# Substitutions in a nanobody designed against an ArsR family regulator

The target is an ArsR family transcriptional regulator from the Terrabacteria group.

Target sequence: MNEKELTSSFKALSCETRRKIIYLLKSKCLCAGDIAKHFELTGATISHHLKVLAEGNLITSKKVGLEIYYSLNIEKYNVLSRWFQFLNDIENFKEKGIK

Starting nanobody, numbered sequentially: QVQLQESGGGLVQAGGSLRLSCAASGNTGSIIVTGWYRQAPGKEREFVASISSGGHTSYADSVKGRFTISRDNAKNTVYLQMNSLKPEDTAVYYCAVLLEEDMDSDDDFSYWGQGTQVTVSS

A model of the two together, with the target as the first chain:
Amino acid sequence: MNEKELTSSFKALSCETRRKIIYLLKSKCLCAGDIAKHFELTGATISHHLKVLAEGNLITSKKVGLEIYYSLNIEKYNVLSRWFQFLNDIENFKEKGIK
Amino acid sequence: QVQLQESGGGLVQAGGSLRLSCAASGNTGSIIVTGWYRQAPGKEREFVASISSGGHTSYADSVKGRFTISRDNAKNTVYLQMNSLKPEDTAVYYCAVLLEEDMDSDDDFSYWGQGTQVTVSS
């Protein structure tokens, strides 16, 4: 994962509303209309959040009829999880004998 | 695996009503959307209506105000109430479902029903 992709993912995660959308999608796939009902926000506002999540590769979508259905891009979360583990485990790559 | 059984088609006079049923069986808990499509002879299959697992409904412009899609969760059955039928509504009507596990599939839907004929006479 390159730095531009990493930046887009963190931008998408930096907003409380977008994290709440992620939590909704954790349990099931939803269209924008379903998502909007949970937030009492306009369809345009929800569509903007979904665009930012998609640009961060945190969600995937499929058009069915006239609606777009969204799900979590699970592999992206696995990649981010491994990236955080790399940062947390950085001591494991250092030699203990070096002062 | 999901099996779909459509029913309720038939012959009706213009201005009349029909209710189509799409009964789902099998592993129905992963259904995220059920749609109705129709295909008239010599035409491509076209979208009619859909209902999401969250209850969001959507309709083609040609059927808005005349058709209503609904769901009975206890029976795992989706209905299409068709009112004020016109000869141009004549088609084979198909129900289809998309399962959560098939969101990344190239196909728009996981399973299709066999279809039920609706014929509207003038």

None of these binders has been made or assayed; all structures and binding effects are computational predictions.

## 1. Positions 102 and 107

Two CDR3 substitutions, D to G at position 102 and D to E at position 107, leave predicted binding about the same. Both positions hydrogen-bond to target K62 through their backbones before and after, which may explain why different side chains are tolerated. The starting nanobody remains the template, the best design so far.

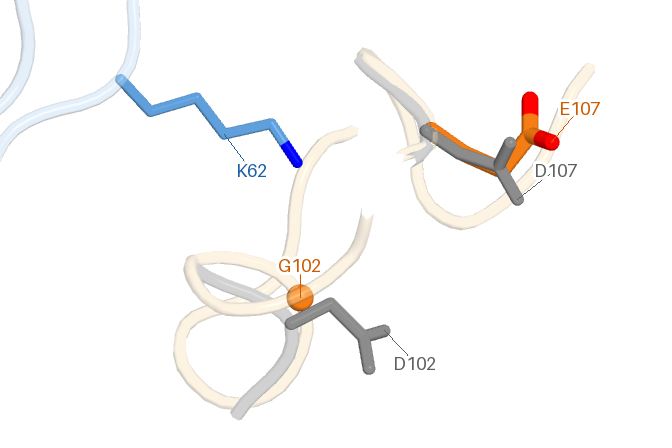
D to G at position 102 and D to E at position 107, with old side chains gray, new ones orange and target K62 blue. Here and below, any dashes link polar atoms that lie close in one sampled model; a bond that most other predictions lack is treated as absent in the text.

## 2. Position 58

With S to R at position 58 in CDR2, predicted binding is far weaker. The serine touches and hydrogen-bonds to target E67, whereas the arginine design cannot be placed reliably on the target. Arginine could complement glutamate in charge, but may be too long for this space. The template stands.

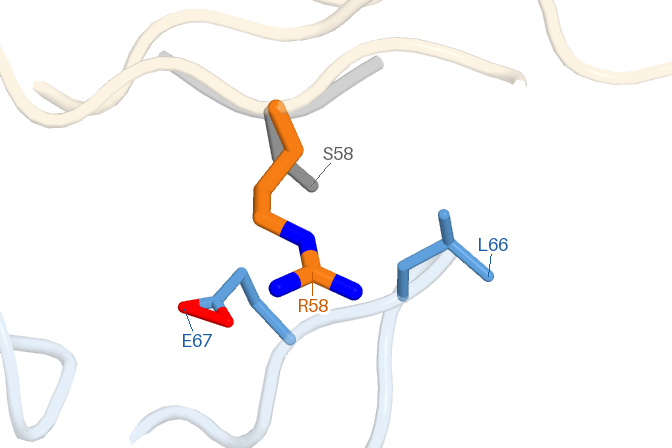
S to R at position 58, with target L66 and E67.

## 3. Position 52

Changing S to R at position 52 in CDR2 makes predicted binding much weaker. S52 hydrogen-bonds to D34 on a target helix and rests against target Y69. The variant yields no trustworthy binding geometry, suggesting that a bulky side chain does not fit between them. It is discarded.

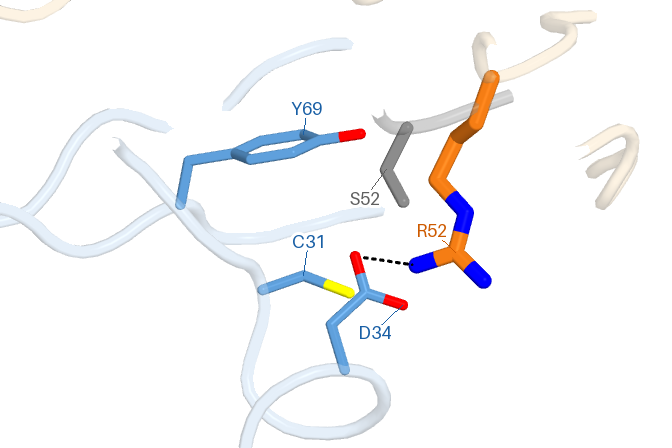
S to R at position 52, with target C31, D34 and Y69.

## 4. Position 53

S to D at position 53 in CDR2 has no clear effect on predicted binding. Serine only grazes target K28 and C29, while aspartate forms a salt bridge with K28. At the interface edge, this pairing may barely repay the cost of displacing water. The template keeps serine.

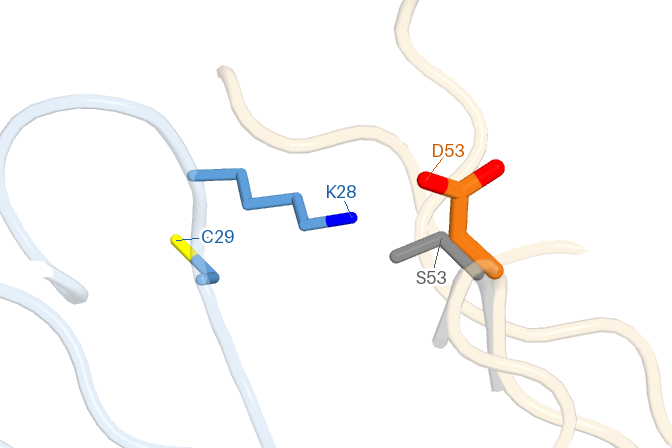
S to D at position 53, with target K28 and C29.

## 5. Position 33

The CDR1 substitution V to I at position 33 gives weaker predicted binding. Both residues contact target V64 and Y69, but binder Y37 loses its hydrogen bond to the target G65 backbone, and binder M103 leaves target Y70. The extra carbon may nudge the surfaces apart. Valine stays.

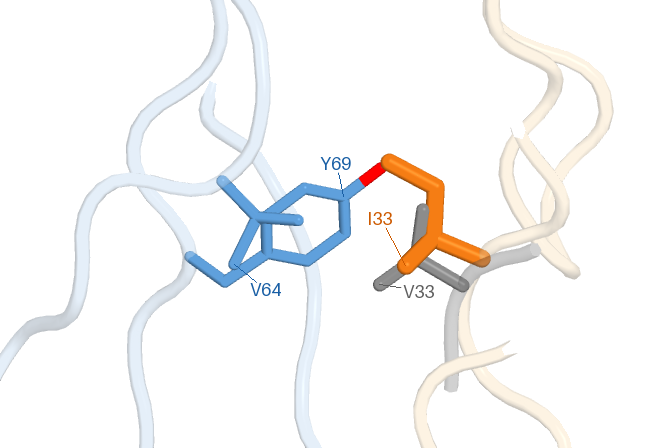
V to I at position 33, with target V64 and Y69.

## 6. Position 56

After H to K at position 56 in CDR2, predicted binding is weaker. Histidine lies against target C31, G33 and E67, hydrogen-bonds to E67, and bonds through its backbone to target D34. Lysine retains only the packing with C31 and E67, and binder S58 also loses its bond to E67. A compact polar ring apparently suits this site better than a flexible charged chain, and H56 is retained.

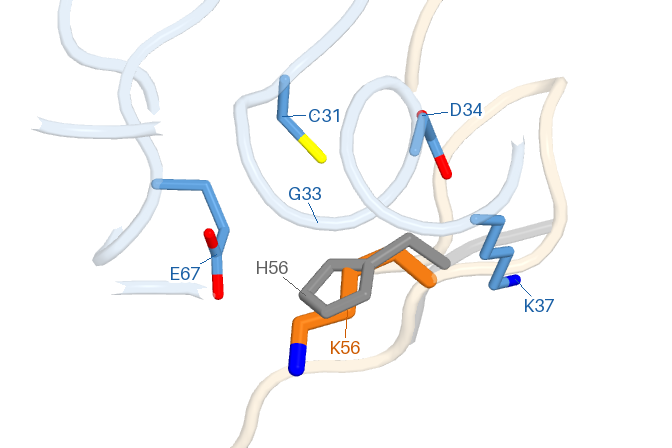
H to K at position 56, with target C31, G33, D34, K37 and E67.

## 7. Position 109

With F to Y at position 109 in CDR3, predicted binding is stronger. Either ring rests on target V64, and the added hydroxyl has no evident partner. Binder V33 loses contact with V64 and binder S58 loses its hydrogen bond to target E67, so the contacts do not explain the gain. This design becomes the template.

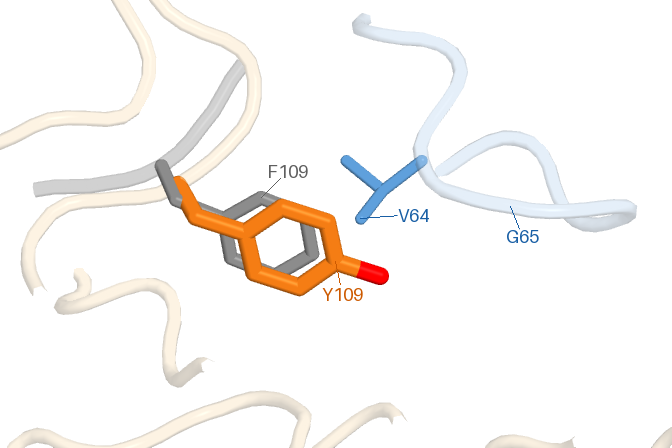
F to Y at position 109, with target V64 and G65.

## 8. Positions 53 and 109

Combining S to T at position 53 with Y to F at position 109 leaves predicted binding weaker. Threonine gives up serine's marginal contact with target K28, while phenylalanine stays on target V64. Binder V33 regains V64 and binder S58 regains its bond to target E67. Reversing the previous substitution could account for the decline, though threonine may contribute. Neither is kept.

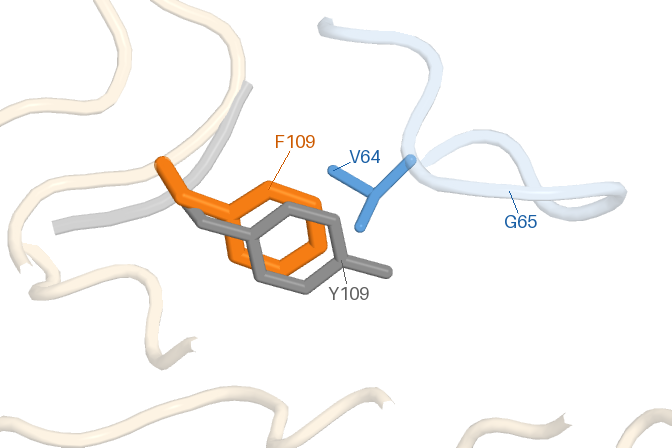
Y to F at position 109, with target V64 and G65.

## 9. Position 109

Y to R at position 109 results in weaker predicted binding. Tyrosine covers target V64, but arginine finds no lasting partner, plausibly because a charged, mobile chain suits this hydrophobic spot poorly. Binder I32, V33 and S58 gain interactions without making up the difference. The template retains tyrosine.

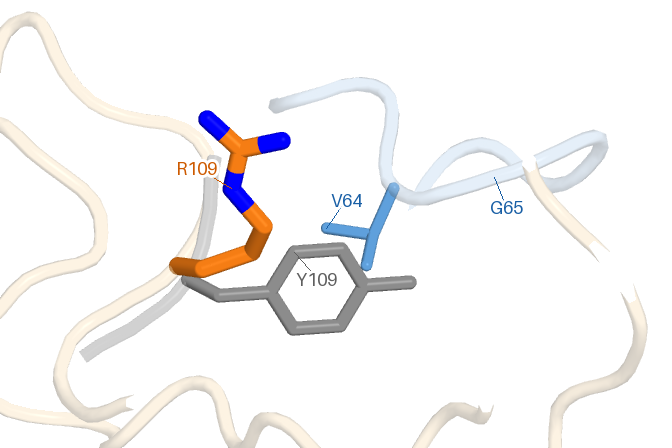
Y to R at position 109, with target V64 and G65.

## 10. Position 54

Predicted binding is weaker with G to R at position 54 in CDR2. The glycine backbone hydrogen-bonds to target K37. Arginine instead touches target L30 and D34 and brings its positive charge close to target K28. Repulsion and the missing backbone bond probably outweigh the added packing, and glycine is kept.

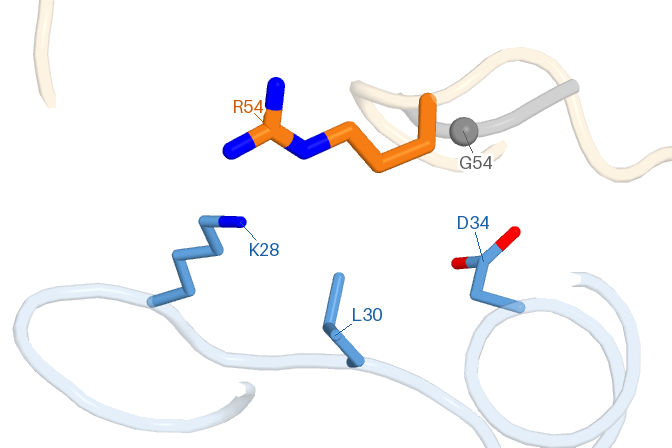
G to R at position 54, with target K28, L30 and D34.

## 11. Positions 55 and 109

Together, G to H at position 55 in CDR2 and Y to V at position 109 produce weaker predicted binding. Histidine, like glycine, only brushes target D34 and K37. Valine loses tyrosine's hold on target V64, with the same gains elsewhere as arginine at this position. The missing ring is a plausible cause, but the two effects cannot be separated. The template is unchanged.

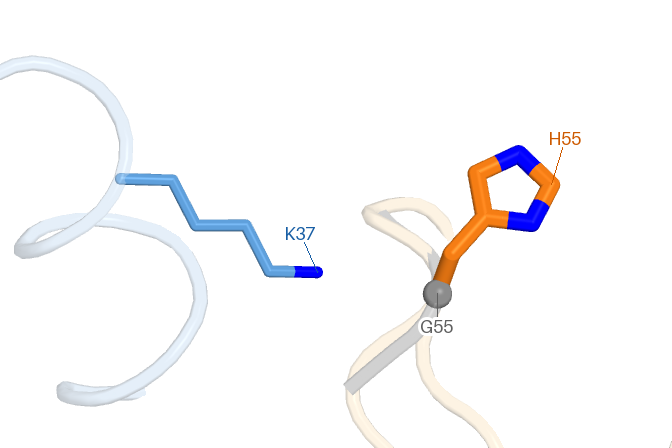
G to H at position 55, with target K37.

## 12. Position 32

For I to V at position 32 in CDR1, predicted binding is stronger. Isoleucine contacts target C29, whereas valine contacts both C29 and target Y69. The shorter hydrophobic side chain may let the loop settle closer to the surface. This design is the new template.

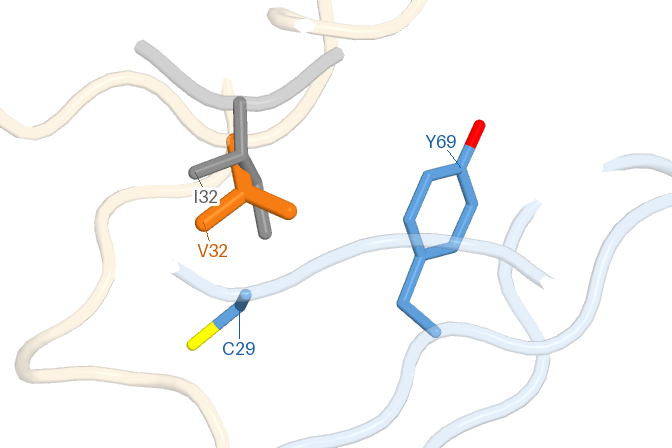
I to V at position 32, with target C29 and Y69.

## 13. Positions 100 and 103

In CDR3, E to K at position 100 and M to F at position 103 jointly give stronger predicted binding. Glutamate touches target C29, and lysine extends that contact to target S27 and K28. Phenylalanine keeps methionine's contacts with target C29, K62, Y69 and Y70, adds S61 and S71, and forms a backbone hydrogen bond to K62. Binder V33 also returns to target V64. The ring seems to cover the target's strands more fully, although neither substitution can be credited alone. Both enter the template.

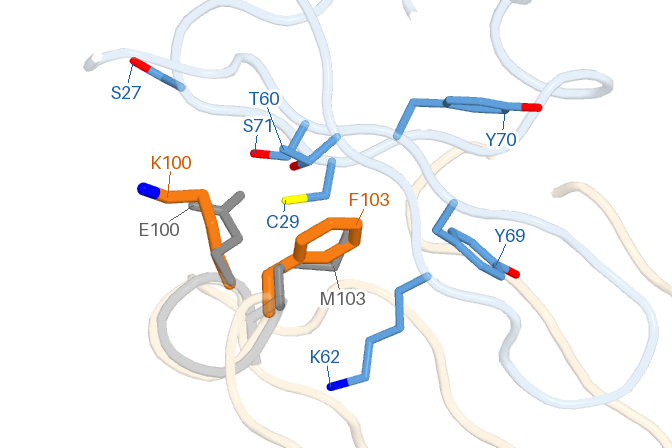
E to K at position 100 and M to F at position 103, with target S27, C29, T60, K62, Y69, Y70 and S71.

## 14. Positions 103 and 109

Pairing F to I at position 103 with Y to F at position 109 makes predicted binding far weaker. Isoleucine touches only target C29 and K62, and the backbone bonds from binder positions 102 and 103 to K62 disappear. F109 still meets target V64. Reduced coverage at 103 probably matters, but the change at 109 may share responsibility. Both are dropped.

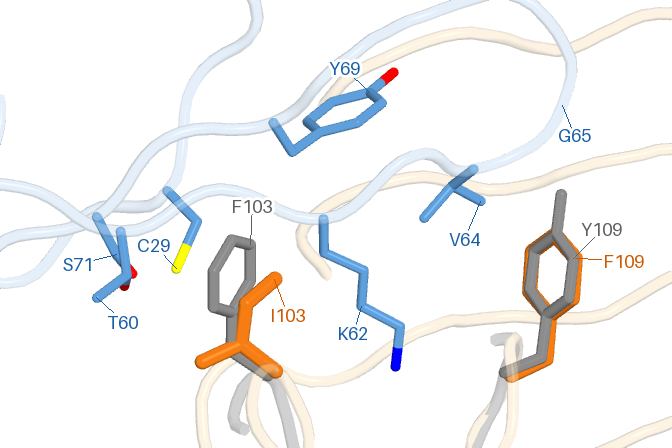
F to I at position 103 and Y to F at position 109, with target C29, T60, K62, V64, G65, Y69 and S71.

## 15. Position 103

On its own, F to L at position 103 gives weaker predicted binding. Of phenylalanine's partners, leucine keeps only target C29, and binder positions 102 and 103 again lose their backbone bonds to target K62. Binder K100 trades C29 for a hydrogen bond to the target S27 backbone. The broad ring appears to help seat CDR3 in a way that hydrophobicity alone does not. F103 remains.

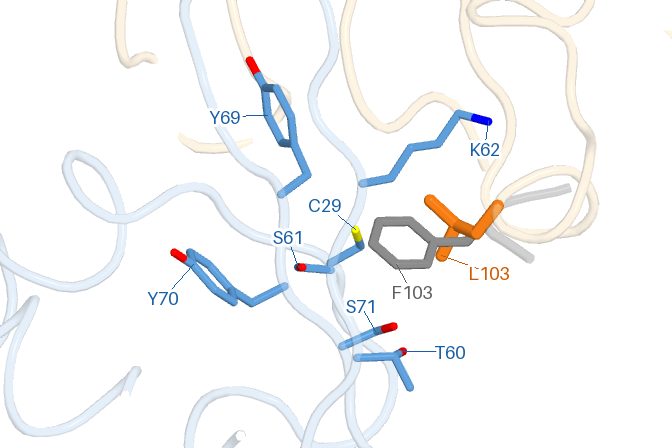
F to L at position 103, with target C29, T60, S61, K62, Y69, Y70 and S71.

## 16. Position 50

Predicted binding becomes weaker with S to M at position 50 in CDR2. Serine hardly reaches target Y69, while methionine presses against Y69 and target E67. Binder D102 meanwhile loses its backbone bond to target K62, suggesting that the added bulk shifts the nanobody. The template keeps serine.

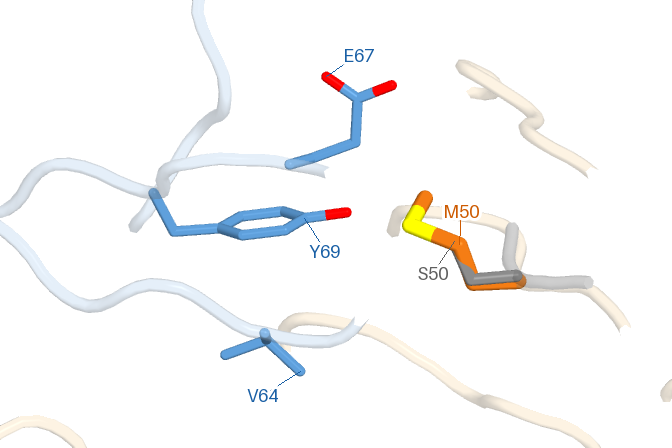
S to M at position 50, with target V64, E67 and Y69.

## 17. Position 32

With V to H at position 32, predicted binding is far weaker. Histidine keeps target C29, hydrogen-bonds to its backbone and reaches target K28, but abandons target Y69. Binder V33, H56 and K100 lose contacts with target V64, G33 and C29, respectively, while binder F103 and D104 engage target T60. The larger, polar ring seems to displace the surrounding loops. Valine is retained.

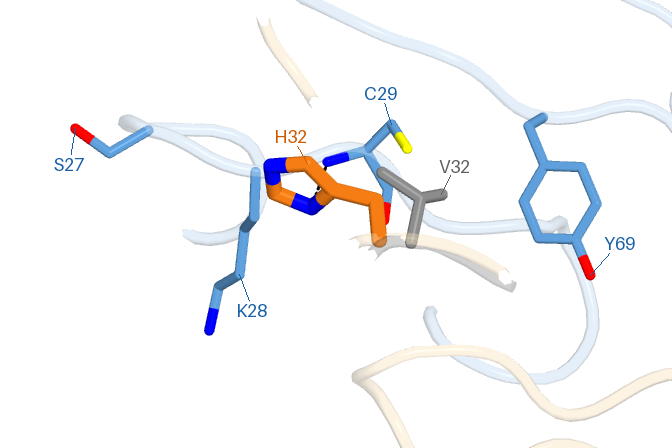
V to H at position 32, with target S27, K28, C29 and Y69.

## The resulting nanobody

Design 13 is the best overall, carrying I to V at position 32, E to K at position 100, M to F at position 103 and F to Y at position 109. Its interface is modelled with confidence, and predicted binding is far stronger than at the start.

Final sequence: QVQLQESGGGLVQAGGSLRLSCAASGNTGSIVVTGWYRQAPGKEREFVASISSGGHTSYADSVKGRFTISRDNAKNTVYLQMNSLKPEDTAVYYCAVLLKEDFDSDDDYSYWGQGTQVTVSS

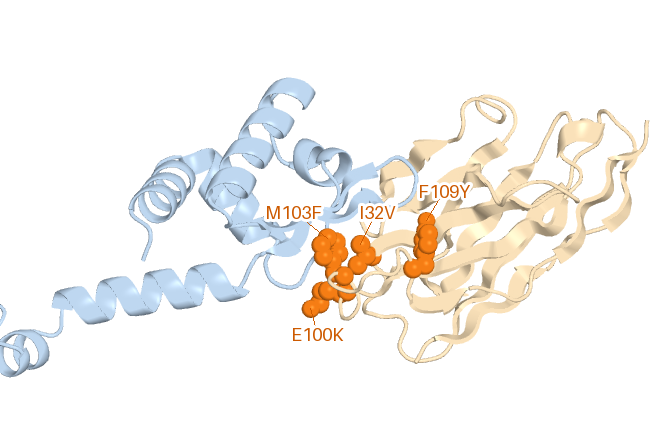
The final complex, with the target pale blue, the binder pale orange and side chains that differ from the start as orange spheres.

## What the target wants from a binder

The predictions favor compact hydrophobic residues and well-placed aromatic rings around target C29, V64 and Y69. Valine suits binder positions 32 and 33, phenylalanine at 103 spans the target strands, and tyrosine at 109 covers V64. Lysine at 100 accompanies the gain, although its own contribution is unresolved. CDR3 backbone bonds to target K62 and the contact of framework F47 with target G65 and L66 persist in the final model.

Near target D34, K37 and E67, the predictions favor small residues at binder positions 50, 52, 54 and 58, and histidine at 56. They disfavor bulk at those small positions or at 32 and 33, branched aliphatic residues at 103, and arginine at 109. An added salt bridge or hydrogen bond does not by itself ensure stronger predicted binding; preserving the fit of the neighboring loops appears to matter more.